The target was the Vacuole morphology and inheritance protein 14 domain-containing protein of Rozella allomycis, or possibly one domain of it: MASEQQVLFKNLSDKLYEKRKIAAIEVERSVKDMWQNRDIAKIKQTIEYLSQEFAFSVFPNSRNGGLIGLAAVAIAMGEVIS

The starting binder was a nanobody (VHH) of 119 residues, numbered sequentially along the chain: QVKLQESGGGLVQPGESLTLSCAVSVRFFSFVTLGWYRQAPGKQREMVASISIGDDTTYLDSVKGRFTVSRDNTKNTVKLQMNSLKPEDTAIYYCNANSIRGGREYDYWGQGTQVTVSS

In silico complex, binder last:
């Protein structure tokens, strides 16, 4: 019982760089879609989720996944604002 | 702490309807996949319905068209509308939540609610 979005969040913390890279690109796309739909609340929830459930983990791969995901959000927001 | 509380089970006659509800106490409910499972006596637990983060749904073939799963992200609930109930639907129904935390998958289960369809 796994959705494509569940796989995305699992892959952000994967040991394989290519899986992490693909997941980061999907986070960027998802955030741009949220912005186009004016769903600022969902963008905020995504930042909080990646921060609290990934970046603050005691596990190094989880922290890495959180930081990669948050960087992807920042890149997406920088592109849509410019 | 994650807590799941099912409600809405009971005894009904064939052809009747029931609505099961599950209150889910979990952080970031919008990022959780939710589902309903059932277990009849002497049988293995089986997935009945699942609803993803993106609201995509999946159903057991034998309930397709009769059961509908839905979620309310403002009330932190998942519901199962069960129509045209049959005796073979008799089982304990369990609410399930699947969370991804730090890339790891976690499953949480309620205690179950009995659904009995008289023969």
């Amino acid at each position: 019982m796994a959705s494509e979005q569940q796989v995305l969040f699992k892959n952000l913390s994967d040991k394989l760089y290519e899986k992490r890279k693909i997941a980061a690109i999907e986070v960027e796309r998802s955030v741009k879609d949220m912005w186009q739909n004016r769903d600022i609340a969902k963008i905020k929830q995504t930042i909080e989720y990646l921060s609290q459930e990934f970046a603050f983990s005691v596990f190094p791969n989880s922290r890495n996944g959180g930081l990669i995901g948050l960087a992807a959000v920042a890149i997406a927001m920088g592109e849509v604002i410019s | 702490q994650v807590k799941l509380q099912e409600s809405g089970g009971g005894l009904v006659q064939p052809g009747e309807s029931l609505t099961l509800s599950c209150a889910v106490s979990v952080r970031f409910f919008s990022f959780v996949t939710l589902g309903w499972y059932r277990q009849a006596p002497g049988k293995q637990r089986e997935m009945v319905a699942s609803i993803s983060i993106g609201d995509d749904t999946t159903y057991l073939d034998s309930v397709k068209g009769r059961f509908t799963v839905s979620r309310d992200n403002t009330k932190n609930t998942v519901k199962l509308q069960m129509n045209s109930l049959k005796p073979e639907d008799t089982a304990i129904y369990y609410c399930n939540a699947n969370s991804i935390r730090g890339g790891r998958e976690y499953d949480y289960w309620g205690q179950g609610t009995q659904v009995t369809v008289s023969s």

The site comprised two mostly helical stretches of the target, one running from the N-terminus through Q6, F9 and K10, the other from Q45 through Y49 and E53 to S62. The binder's CDR1 set F28 and F31 on either side of target Y49, flanked by polar contacts from R27 and T33, while CDR2 rested near the N-terminus. CDR3 spanned both stretches, with I100 against target F9 and E105 paired with target K10. All structures and outcomes here were predicted, with no affinity experiments behind them.

F28Q+T33L+G35S underperformed the starting design by a wide margin in silico, and could not be placed reliably on the target. Binder F28 had lain against target E48, Y49, Q52 and E53, and T33 had hydrogen-bonded to target Q6. Losing the ring or the hydroxyl could have been responsible, as could the change at G35, which had no stable contact.

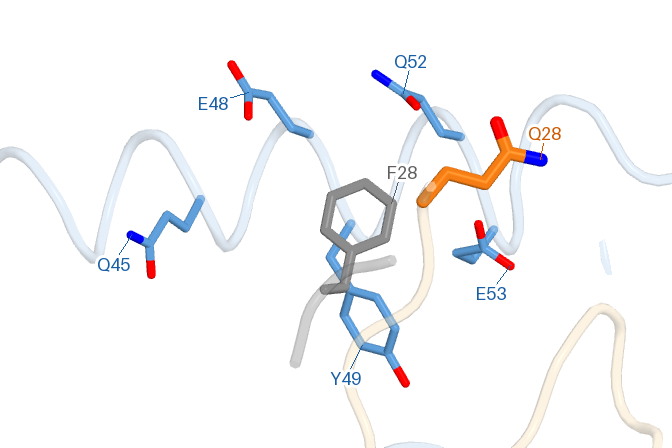
F28Q overlaid on the earlier pose near target E48, Y49, Q52 and E53, with the old side chain gray, the new one orange and target residues blue. Each close-up shows one of several predicted models, with close polar atoms joined by dashes; some don't hold up in repeat predictions, and the text doesn't count them.

F31G+G103W came out far behind in the prediction, with no dependable binding mode. The first substitution removed a ring that had touched target F9, K42, Q45, T46 and Y49. The second put a bulky indole where glycine had only grazed target F9, K10, S13 and F54. Their effects could not be separated.

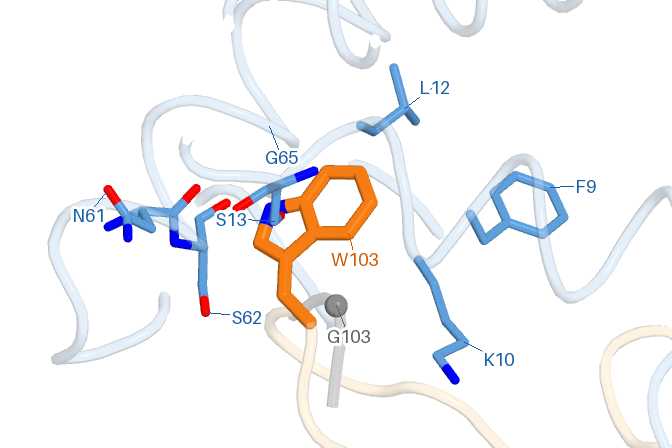
G103W overlaid on the earlier pose near target F9, K10, S13 and S62.

T33N+I53K+R104K also underperformed badly in silico, leaving the complex uncertain. Binder T33 had bonded to target Q6, I53 had rested on target Q5 and Q6, and R104 on target F59. A charge in place of the nonpolar I53 was one plausible liability among the three.

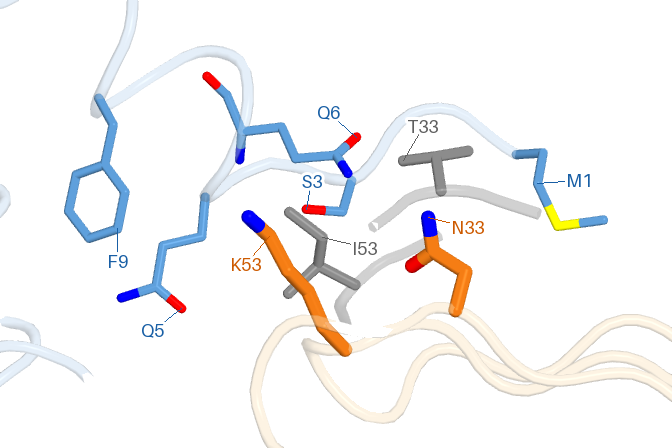
I53K and T33N near target S3, Q5, Q6 and F9.

F31L alone fell far behind in the prediction and gave no trustworthy complex. Leucine kept the hydrophobic character but lacked the flat ring that had sat among target F9, T46 and Y49. Hydrophobicity by itself was apparently insufficient here.

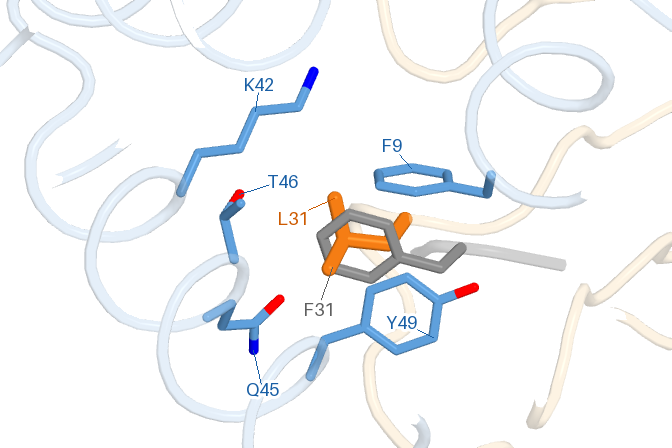
F31L near target F9, Q45, T46 and Y49.

F31S underperformed in silico, again without a reliable placement. A small polar side chain could hardly replace the ring's contact with target F9 and Y49, which reinforced the case for phenylalanine. The lost contacts did not explain why serine cost less than leucine.

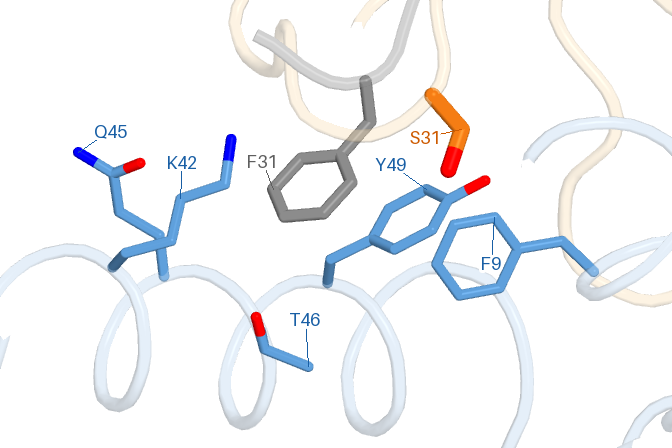
F31S overlaid on the earlier pose near target F9, Q45, T46 and Y49.

With N98S, the design came out behind in the prediction, and its position on the target was unresolved. The binder's asparagine had hydrogen-bonded to target Q6, and the shorter serine may have been unable to reach or support the same arrangement.

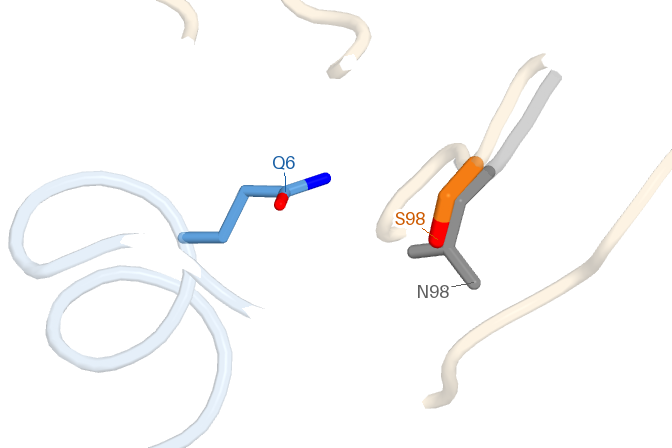
N98S beside target Q6.

I100V outperformed the starting design in silico and became the current lead. Valine, smaller by one carbon, gave up target F9 but kept contact with Q6 and K10 and the backbone hydrogen bond to Y49. Nearby, the binder's F31 backbone bonded to target Q6, T33 bonded to target S3, and N98 met target M1. An earlier bond from N98 to target Q6 disappeared, as did that from G102 to target S62. The trimmed side chain may have let the loops settle closer to the target's N-terminus.

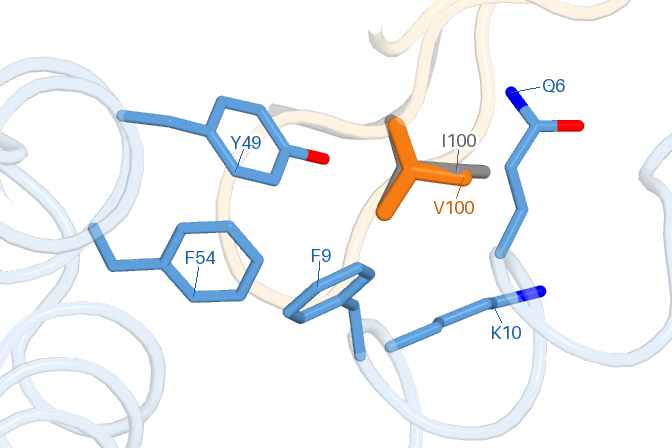
I100V near target Q6, F9, K10 and Y49.

S99T+G103Y+R104E finished about level with the current lead in the prediction and was not kept. Binder position 99 still only brushed target Q6, and tyrosine at 103 preserved a backbone bond to target S62. Glutamate at 104 lost the contact with target F59, while binder E105 gained a bond to the backbone of target A2. These changes were either minor or offsetting.

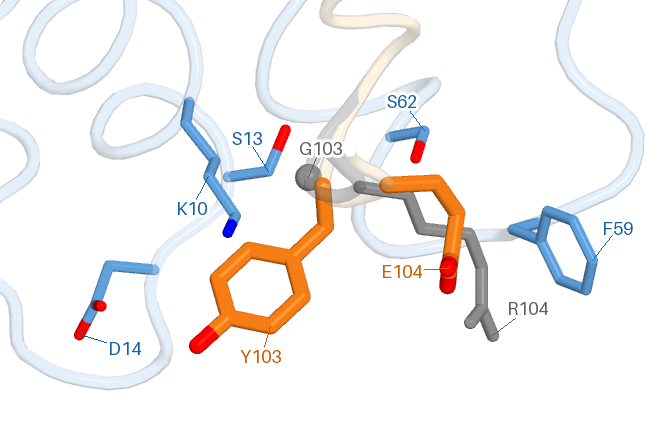
G103Y and R104E near target K10, S13, F59 and S62.

N98Y made little difference in silico, so the current lead stood. Tyrosine retained the contacts with target M1 and A2 and a backbone bond to Q6, and also leaned on Q6. However, binder T33 lost its bond to target S3, and E105 lost target A2 and its salt bridge with K10. The ring seemed to gain surface at its neighbours' expense.

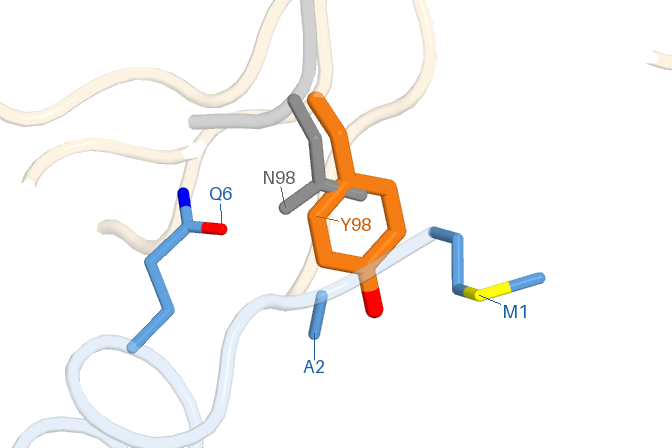
N98Y near target M1, A2 and Q6.

R27K+S99N came out well behind the current lead in the prediction. Lysine kept the hydrogen bond to target Q52 but not the salt bridge with E53, perhaps because it lacked arginine's broad guanidinium group. Asparagine at 99 stayed peripheral. Binder N98 and G102 regained their earlier bonds, but N98 left target M1 and A2, and F31 lost its backbone bond to target Q6.

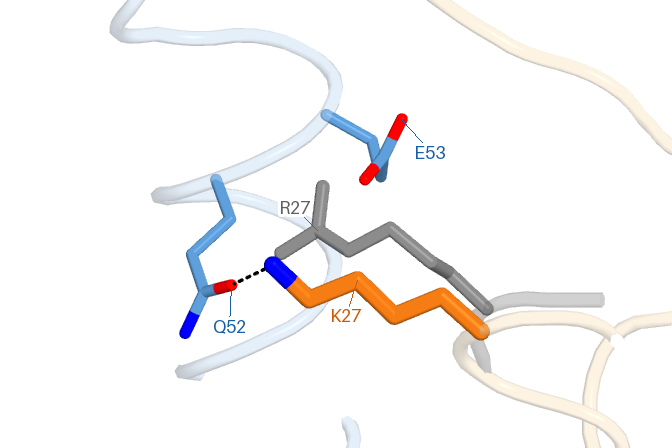
R27K near target Q52 and E53.

F28L+S30R+S52A underperformed heavily in silico. Leucine still touched target E48, Y49 and E53 but no longer Q52, and binder F31 lost target F9. Arginine at 30 added a hydrogen bond to target Q45, while alanine at 52 remained at the fringe of target S3. The new bond evidently did not rescue the design, whose weakness may have been looser CDR1 packing.

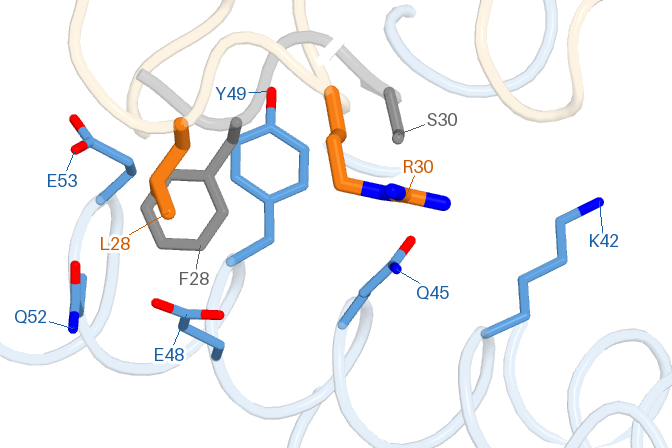
F28L and S30R near target Q45, E48, Y49, Q52 and E53.

The single substitution E105V put the design far behind in the prediction. Glutamate had touched target A2 and formed a salt bridge with K10, whereas valine merely rested against K10. That lysine appeared to need a charged partner as well as a touching surface.

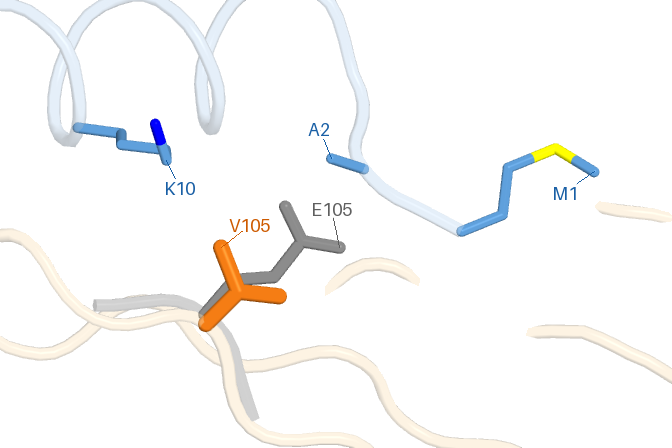
E105V near target M1, A2 and K10.

T33S+R101T underperformed the current lead in silico. Serine kept the bond to target Q6 but lost that to S3, possibly because threonine's methyl group had oriented the hydroxyl. Threonine at 101 touched and hydrogen-bonded to target E53, and binder G102 bonded to target S62 again, but a positive charge beside E53 was gone.

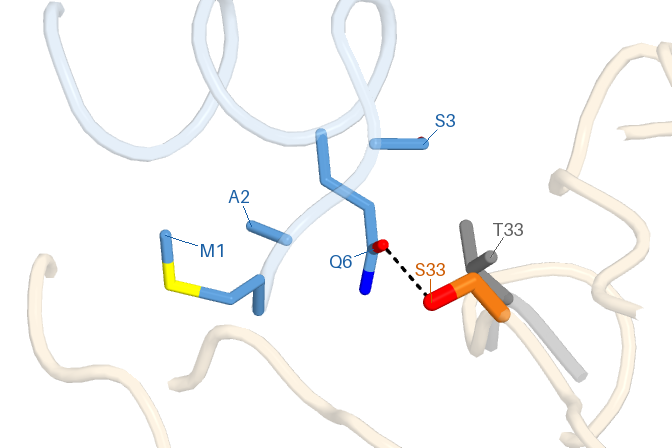
T33S near target S3 and Q6.

F28I+V100L+R104E came out far behind in the prediction, with no credible complex. It removed the ring beside target Y49, enlarged the valine lying against target Q6 and K10, and reversed the charge beside target F59. R104E had already appeared in a design that held level, so suspicion fell more on the other two.

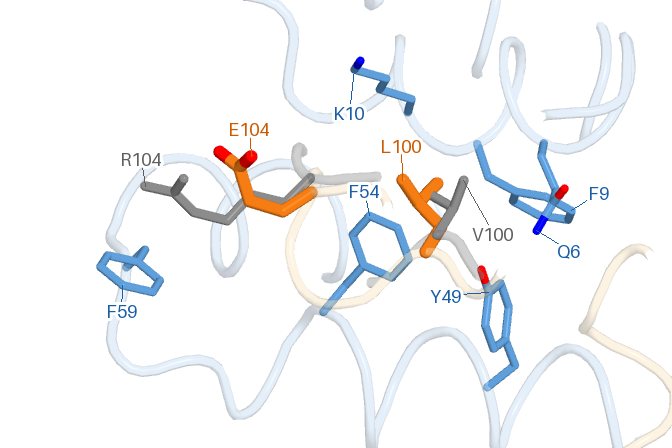
V100L and R104E near target Q6, K10, Y49 and F59.

S99R+G103A outperformed the current lead in silico and replaced it. Where serine had only skimmed target Q6, arginine reached target E53 and formed a salt bridge. Alanine kept the backbone bond to target S62, and binder E105 gained one to the backbone of target A2. The new charge pair was a likely contributor, although alanine might also have stiffened the loop.

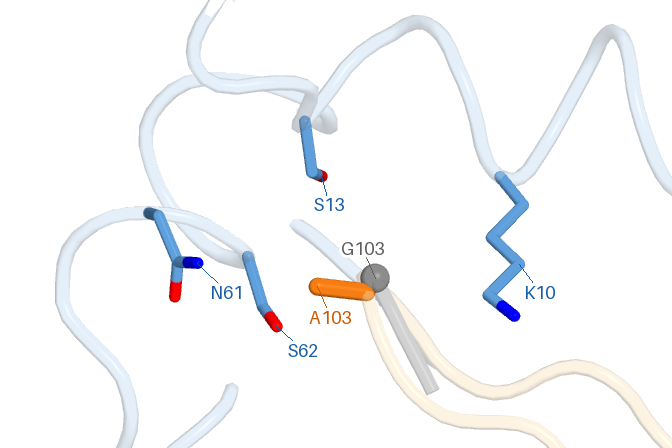
G103A near target K10, S13, N61 and S62.

F28L+V100A+D107S underperformed the new lead severely in silico and yielded no reliable structure for the complex. It shrank both the binder's ring beside target Y49 and its valine against target Q6 and K10, plausibly leaving gaps. Binder D107 had made only glancing contact with target M1.

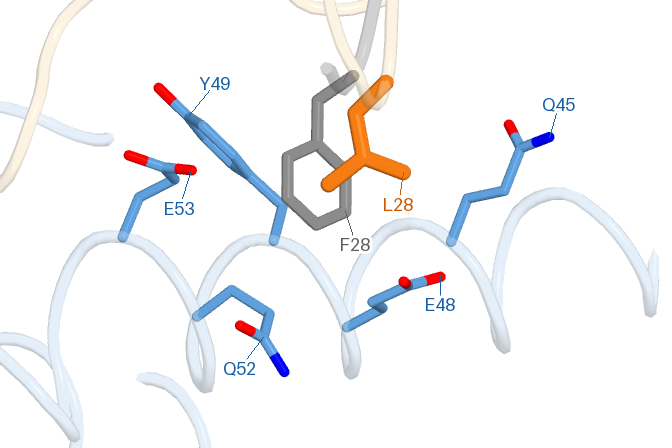
F28L near target E48, Y49, Q52 and E53.

V32E+V100T+G102S landed far behind in the prediction, its binding mode undetermined. Binder V32 had been marginal to target Q6, V100 had supplied nonpolar contact with target Q6 and K10, and G102 had bonded backbone to backbone with target E53. Added polarity or the loss of glycine's flexibility could have disrupted this fit.

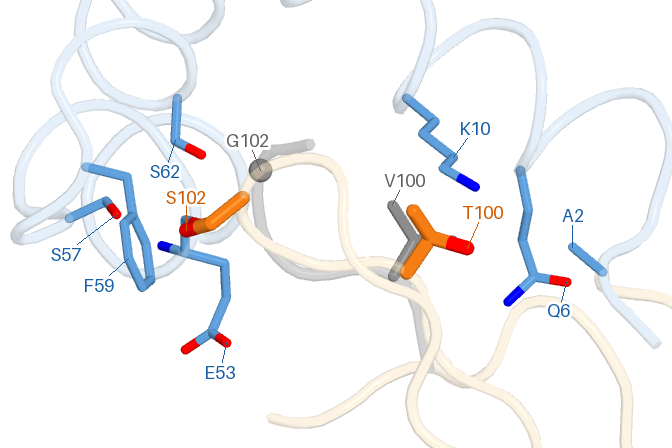
G102S and V100T overlaid on the earlier pose near target Q6, K10, E53 and S62.

V32L+I53M+R99Y came out ahead in the prediction and became the current lead. Tyrosine exchanged the salt bridge with target E53 for a hydrogen bond and laid its ring against Y49 and E53, while binder R27 gained a salt bridge with target E48. Methionine covered target Q5, Q6 and F9 as isoleucine had, and position 32 stayed peripheral. Tyrosine changed the contacts most visibly, but its share of the gain was not isolated.

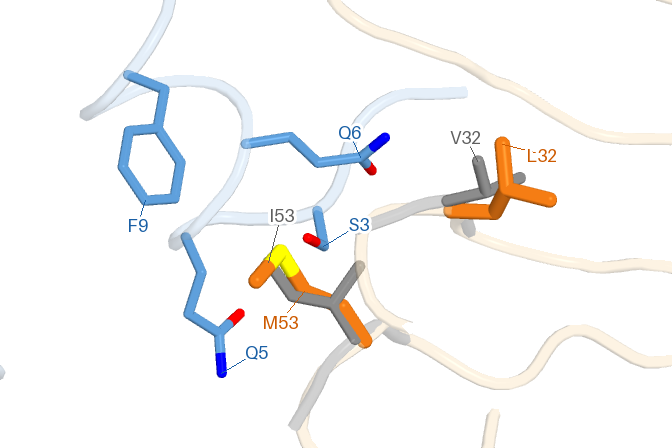
I53M and V32L near target S3, Q5, Q6 and F9.

R101Y underperformed the current lead by a large margin in silico, and no dependable complex emerged. The binder's arginine had both lain along target E53 and formed a salt bridge with it. A rigid, neutral ring could not supply that charge and may have fitted poorly.

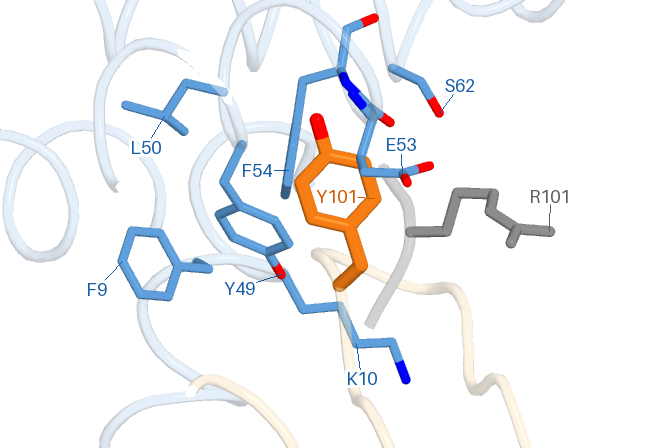
R101Y overlaid on the earlier pose near target Y49, E53, F54 and S62.

The best design overall carried V32L+I53M+S99Y+I100V+G103A relative to the start, came out far ahead of it in the prediction, and had a confidently modelled interface: QVKLQESGGGLVQPGESLTLSCAVSVRFFSFLTLGWYRQAPGKQREMVASISMGDDTTYLDSVKGRFTVSRDNTKNTVKLQMNSLKPEDTAIYYCNANYVRGAREYDYWGQGTQVTVSS

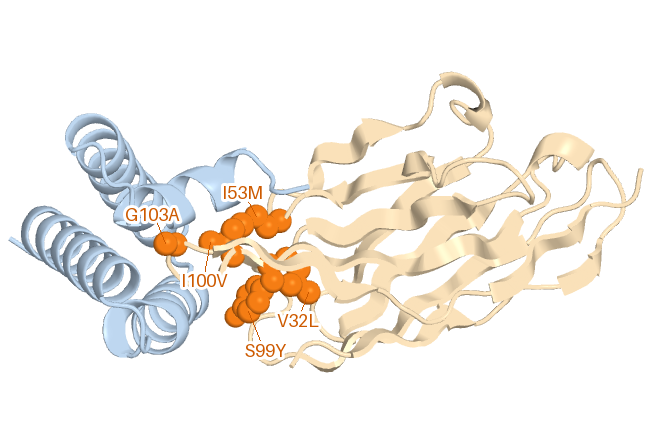
The whole final complex, with the target pale blue, the binder pale orange and side chains that differ from the start as orange spheres.

Taken together, the predictions favored aromatic rings around target Y49. Binder F31 had the clearest support, since leucine and serine each lost ground alone. Every design replacing F28 also fell far behind, though always with other substitutions, and Y99 added a further ring in the best design. Valine was preferred to isoleucine at binder position 100, against target Q6 and K10, while leucine, alanine and threonine there occurred only in losing combinations.

Around that core, the predictions favored complementary charges: binder E105 for target K10, R101 for target E53 and, less directly tested, R27 near target E48 and Q52. Toward the target's N-terminus, they favored T33 bonding to S3 and Q6, a nonpolar residue at binder position 53, and asparagine or tyrosine over serine at 98. The binder's CDR3 backbone also bonded to target Y49, E53 and S62, which argued for preserving its shape. The substitutions to avoid, on this computed evidence, were those that stripped the CDR1 rings, removed the charged partners of target K10 and E53, or made binder position 100 bulkier, smaller or more polar than valine.